Our starting design was a nanobody, seated with all three CDR loops against a helical surface of an ANTAR domain-containing protein from Rhodospirillales.

The target: MPVDPAQVFRTATDLLRRHGRLAVELAEEEVQSVARAGDLPALDLALLVLTEIERHQGRSSTPVT

The starting binder: QVQLVESGGGVVQPGRSLRLSCAASGFISGIIYMGWYRQAPGKQRELVARIYPRVGITNYADSVKGRFTISRDNSKNTMYLQMNSLKPEDTAVYYCAALVLLFGGAPTDHWGQGTQVTVSS

Backbone model:
Amino acid sequence: MPVDPAQVFRTATDLLRRHGRLAVELAEEEVQSVARAGDLPALDLALLVLTEIERHQGRSSTPVT
Amino acid sequence: QVQLVESGGGVVQPGRSLRLSCAASGFISGIIYMGWYRQAPGKQRELVARIYPRVGITNYADSVKGRFTISRDNSKNTMYLQMNSLKPEDTAVYYCAALVLLFGGAPTDHWGQGTQVTVSS
């Protein structure tokens, strides 16, 4: 497994903290950007980050708003 | 919690075609990508083809480009590998694999049991 799990968690948590509900859209934009670039290692990371964010927002009534 | 089951392997003559299937079950919403890997005797396991379901991107090893096609039927949670113009050097055990992110865990690789493909005269 080439992706650092701690990096996934930190990146997802930082996006959620900084952007709240917009974190999903920002992560989706990054997925599309790295996909167009053909950077598969970056795509793996971007998809993991997006998935982590979606689970946090899909599972909780987050008080951030 | 993800299970992968391959099928479709066999013995075929050079130039013929074969289609492998990989059925995924369990927590499939955590799948980041799925793919086919192969391992020939005495060699390291190598990537053959990969599909990223979320974005519809596919990737192929140079040795199979133009001959193999990976696809996915989202309604059946099944991935396919169409293998055309088979050569003796394609002989290997083919494994279905997925990168999965489960709740509260690190991303992990999940593997099927493997299916033998043999191409010989």

Nothing was measured at the bench; structures and binding effects alike were computed. Numbering ran sequentially along each chain, without an antibody scheme.

The binder's I32, Y52, L99, L101 and P107 covered a hydrophobic patch around target L43, L47 and L48. Nearby, binder R50 formed a salt bridge with target D44, and binder R54 paired with target E28 and E54. Each step modified the incumbent, the best design up to then.

The first step combined G30->W and L101->Q. The glycine had grazed target R55, while the leucine lay against target L48, T51 and E52, its backbone hydrogen-bonded to R55. Compared with the incumbent, the pair produced equivalent predicted binding and was not kept. Tryptophan reached target T51 and R55, while glutamine retained only T51, so a gain may have offset a loss.

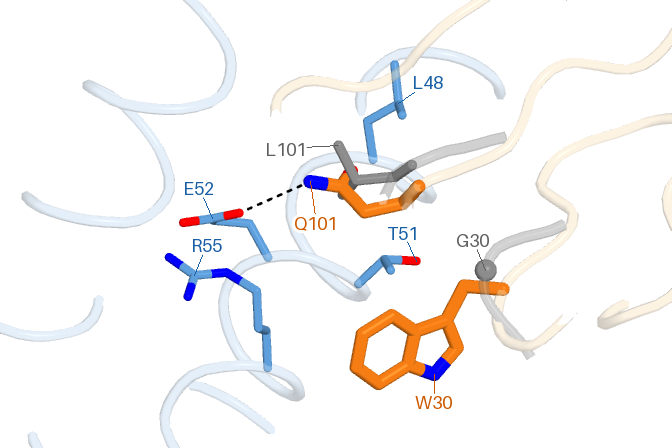
L101->Q and G30->W near target L48, T51, E52 and R55, with old side chains gray, new ones orange and target residues blue. In every panel, a dashed line is a polar contact in that particular model; only those that persist from model to model count as bonds in the text.

Next came Y52->M, V55->L and D109->Y. The tyrosine had touched target L40, L43 and L47 and hydrogen-bonded to D44; the valine brushed target V31, Q32 and L43, and the aspartate had no regular partner. With these included, the binder was predicted to underperform the incumbent. It could not be placed reliably, perhaps because methionine offered neither ring nor hydroxyl.

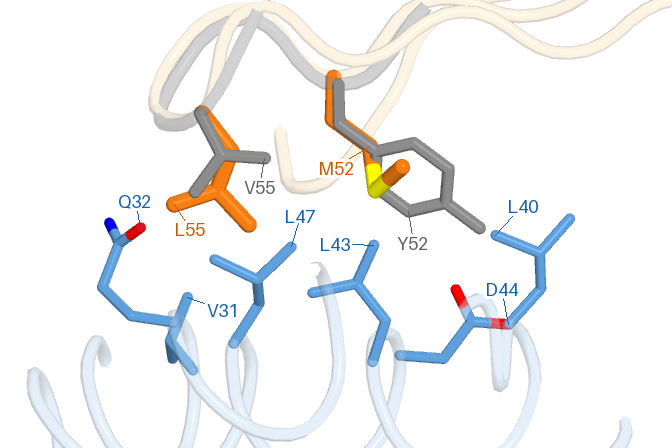
Y52->M and V55->L, overlaid on the earlier pose, near target V31, L43, D44 and L47.

G30->A and Y52->Q changed that same tyrosine and the glycine beside target R55. The complex was expected to form less readily, and its geometry was uncertain. Glutamine could offer hydrogen bonds but was probably a poor cover for leucines.

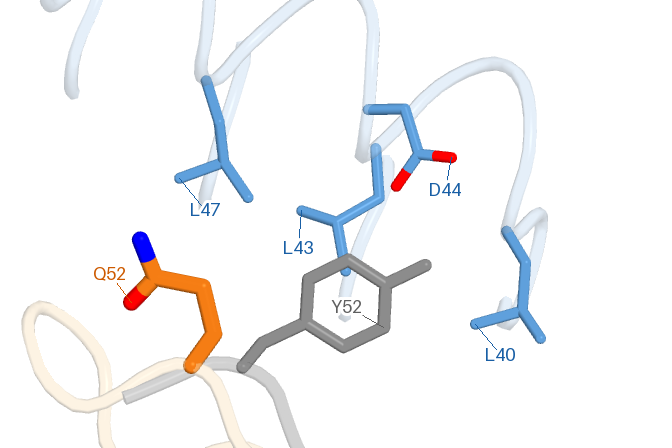
Y52->Q beside target L40, L43, D44 and L47.

In I57->M, P107->T and T108->V, the isoleucine had touched target A35, the proline target P5 and L48, and the threonine nothing consistently. Modelled binding came out about the same, and the incumbent stayed. Methionine added target L43 and binder L99 reached target D44, but the contacts with target P5 and the backbone bond to target R55 disappeared, plausibly an even trade.

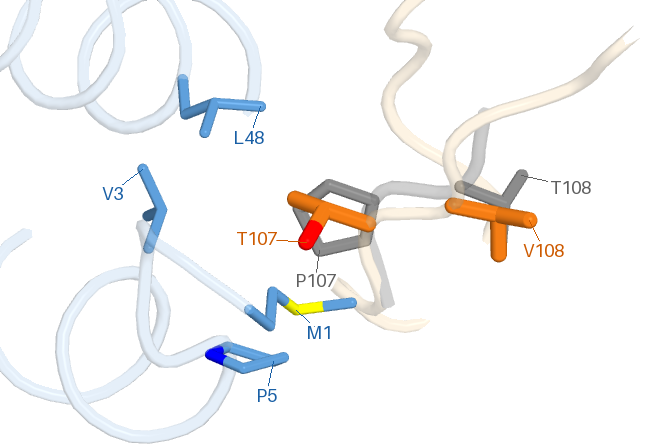
P107->T and T108->V near target M1, V3, P5 and L48.

Y52->W and P107->M replaced the tyrosine bonded to target D44 and the proline against target P5 and L48. Carrying both, the binder was expected to trail the incumbent. No dependable arrangement emerged; tryptophan may have been too bulky, or the loop may have missed its proline.

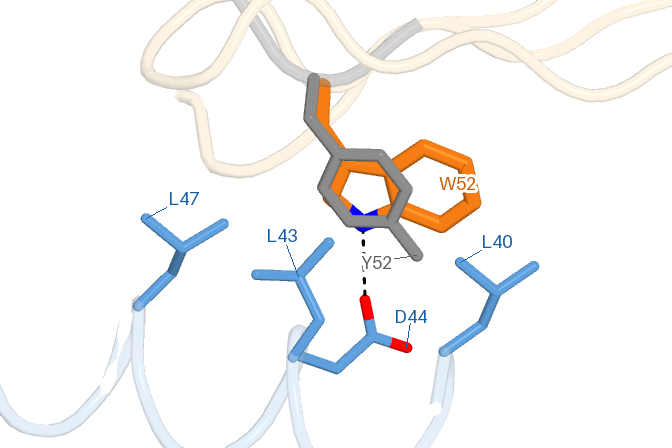
Y52->W among target L40, L43, D44 and L47.

L101->Y and F103->G altered CDR3, where the leucine had met target L48, T51 and E52 and both residues engaged target R55. The complex was predicted to form far more readily, making this the incumbent. The binder shifted: Y101 lay against target V8, L48 and T51 and hydrogen-bonded to E52, while G103 only skimmed the surface. Binder R54 let go of target E28, and the backbone of binder G104 bonded to target E52. The ring's reach and glycine's flexibility may together have seated the loop better.

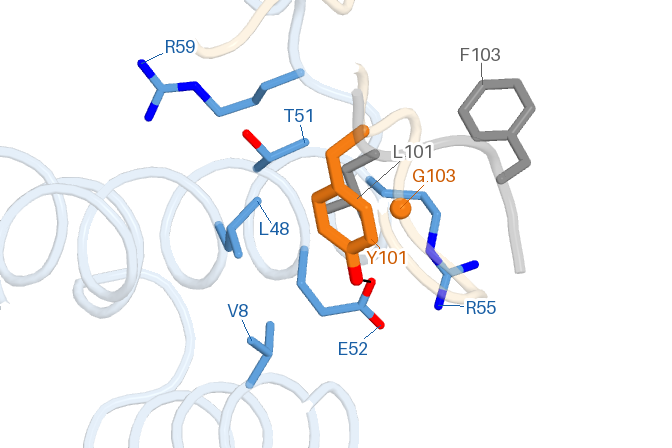
L101->Y and F103->G with target V8, L48, T51, E52 and R55.

Then came R54->G and A106->V. The arginine had lain along target L47 and L50 and paired with E54; the alanine touched target P5. These substitutions produced far looser computed binding than the incumbent's. Valine kept that P5 contact but glycine held nothing, pointing to the missing arginine as the likelier cause.

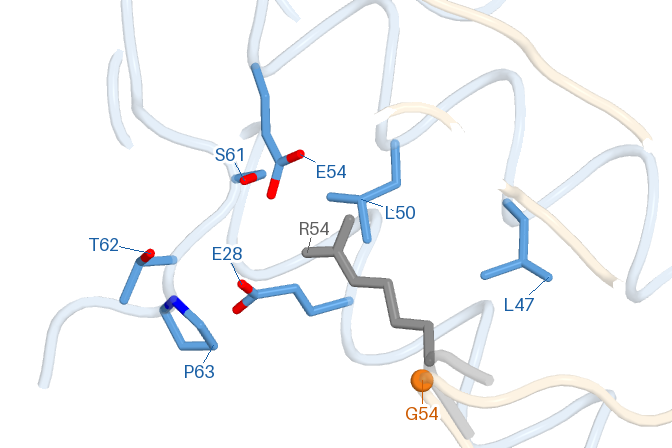
R54->G near target E28, L47, L50 and E54.

N59->L, Y101->F and L102->D involved an asparagine on target L40, the tyrosine bonded to target E52, and a leucine grazing target T51 and R55. With all three, the binder was predicted to fall behind the incumbent. Their nonpolar contacts persisted, but the tyrosine's hydrogen bond went, as did binder R50's salt bridge to target D44. Losing that bridge, or adding negative charge near an acidic surface, may have mattered.

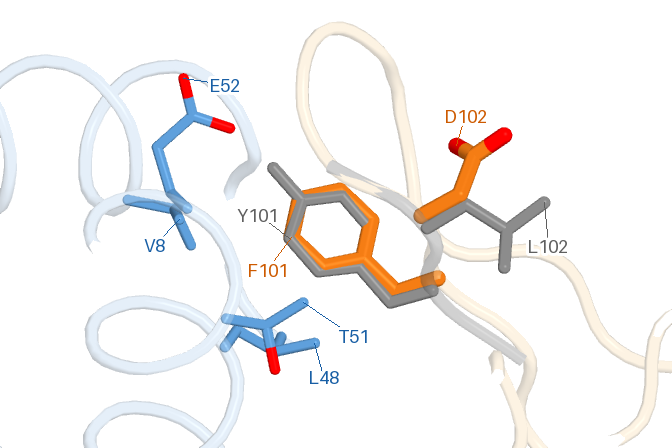
Y101->F and L102->D beside target V8, L48, T51 and E52.

For I57->Q, L99->D and G103->L, the isoleucine had rested on target A35, the leucine by now lacked a steady partner, and the glycine skimmed target T51, E52 and R55. The complex was expected to form far less readily, and no trustworthy placement was found. A charge near the hydrophobic patch or crowding in CDR3 could have been responsible.

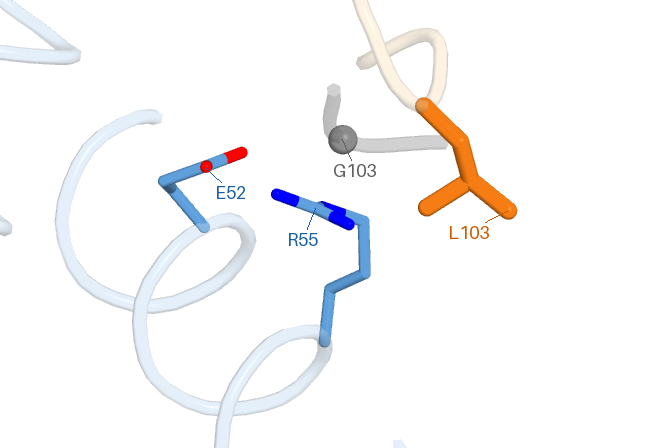
G103->L, superimposed on the earlier pose, near target E52 and R55.

S29->L and L99->P changed two residues without lasting target contacts. They gave looser predicted binding than the incumbent's. L29 stayed free and proline reached target L48, but the binder moved: its Y101 left target V8 and L48 for R55, and its G104 lost the bond to target E52. Proline may have reshaped CDR3 at a cost that new CDR1 contacts could not repay.

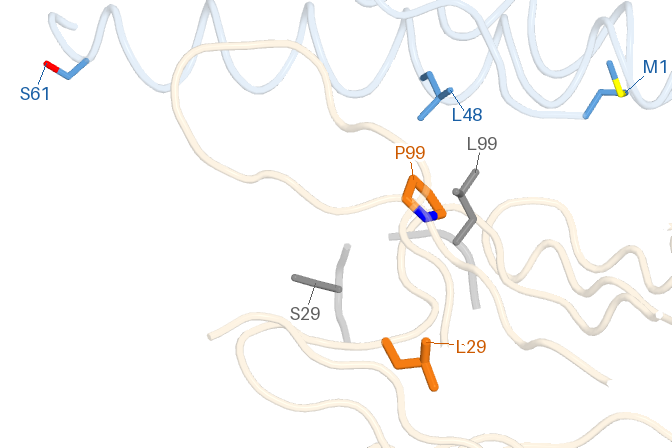
L99->P and S29->L with target M1, L48 and S61.

Y33->P and G103->R replaced a tyrosine against target D44 and the glycine near target E52. So equipped, the binder was predicted to fall far short of the incumbent. In a shifted pose, proline merely brushed target M1 and D44, and arginine target S61 and T62. Binder Y101 lost target V8 and binder G104 its bond to target E52, suggesting that CDR3 had been unseated.

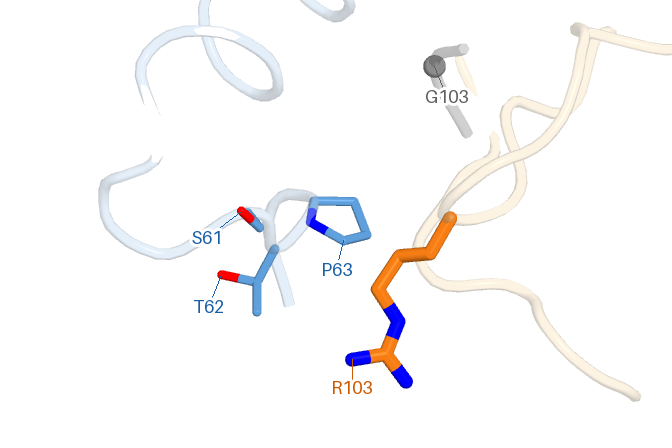
G103->R near target S61, T62 and P63, with the old binder laid onto the new pose.

Y52->L and R54->S exchanged the CDR2 residues that shared target L47 and bonded to target D44 and E54, respectively. The modelled complex formed far less readily and had no well-defined arrangement. Presumably the shorter side chains could not replace those polar links.

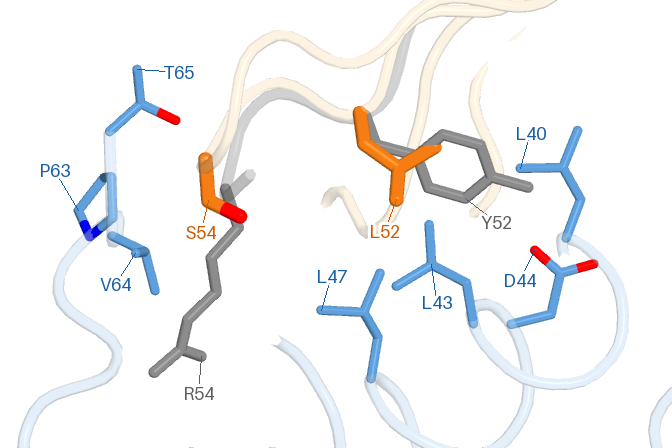
R54->S and Y52->L, set onto the earlier pose, by target L40, L43, D44 and L47.

With P53->I, I57->V and G103->A, the proline had grazed target T65, the isoleucine touched target A35, and the glycine lay lightly near target E52. The three produced far looser predicted binding. I53 had no stable partner, valine moved to target L43, and alanine met target R55. Binder G104 lost its bond to target E52, so even a methyl group next door may have disturbed the turn.

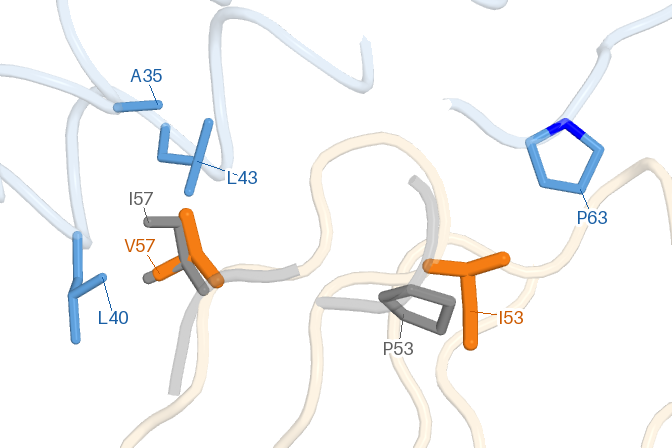
I57->V and P53->I near target A35, L40, L43 and P63.

Another step paired G56->P, at a glycine with no regular target contact, with I57->V, at the isoleucine on target A35. With both included, the binder was predicted to outbind the incumbent, and it took over. Valine touched both target A35 and L43. Proline found no partner but may have stiffened CDR2; their contributions could not be separated.

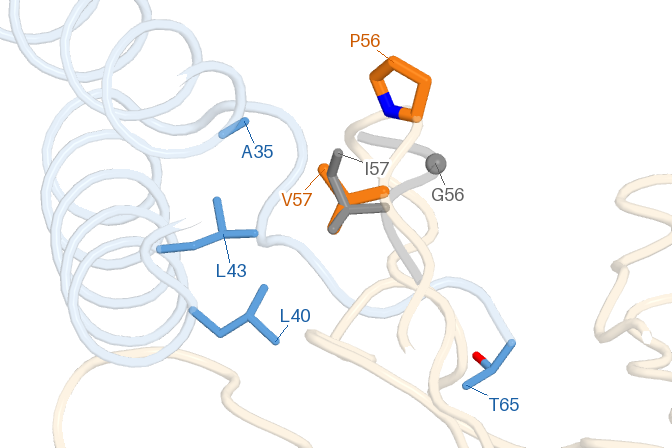
I57->V and G56->P beside target A35, L40, L43 and T65.

I28->F, Y52->P and R54->T changed an isoleucine off the interface, along with the residues bonded to target D44 and E54. The complex was expected to form far less readily than the incumbent's, and its structure remained unsettled. Removing both CDR2 anchors was again the likely reason.

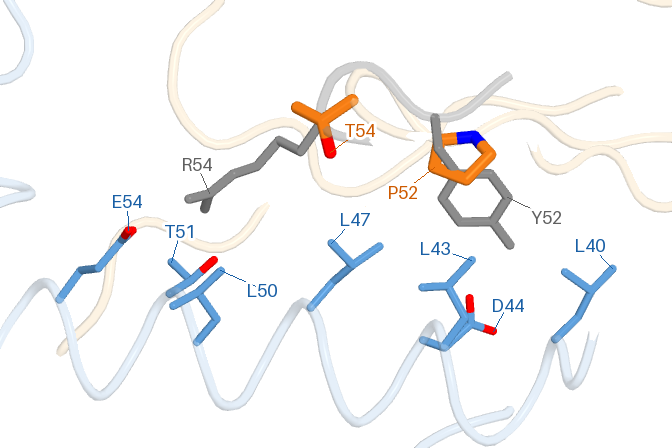
R54->T and Y52->P with target L43, D44, L47, L50 and E54.

G26->A, P53->I and Y101->F altered two residues then without steady contacts, plus the tyrosine spanning target V8, L48 and T51 and bonded to E52. Compared with the incumbent, they produced tighter predicted binding and were kept. Phenylalanine preserved the ring's contacts, so the hydroxyl appeared dispensable, while A26 and I53 stayed clear of the target. Binder Y52 replaced binder Y33 against target D44, and binder V57 lost target A35. These contacts did not explain the gain.

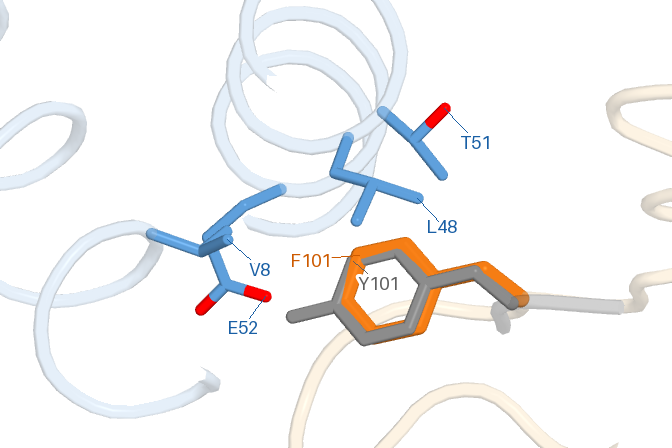
Y101->F against target V8, L48, T51 and E52.

That design was the best overall, predicted to bind far better than the start, with a confidently modelled interface. It carried G26->A, P53->I, G56->P, I57->V, L101->F and F103->G.

Its sequence: QVQLVESGGGVVQPGRSLRLSCAASAFISGIIYMGWYRQAPGKQRELVARIYIRVPVTNYADSVKGRFTISRDNSKNTMYLQMNSLKPEDTAVYYCAALVFLGGGAPTDHWGQGTQVTVSS

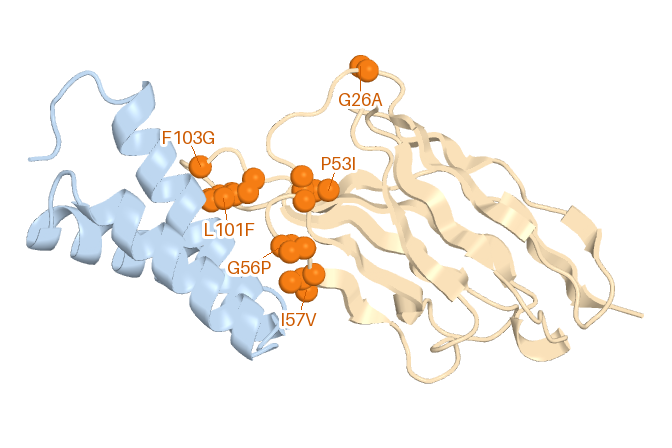
The whole final complex, with the target pale blue, the binder pale orange and side chains differing from the start as orange spheres.

So what did this target want? In CDR2, the predictions favored tyrosine at 52, covering target leucines while bonding to D44, and arginines at 50 and 54, facing target D44 and E54. Valines at 55 and 57, flanking a proline, suited target L43, while binder I32 covered target L47 and L48. In CDR3, they favored an aromatic ring at 101 across target V8, L48 and T51, together with glycine at 103, which probably let the backbone of binder G104 reach target E52. They disfavored variants that replaced binder Y52 or R54, restored a side chain at 103, or put proline at 33 or 99 or aspartate at 99 or 102, although each of those substitutions came in company with others.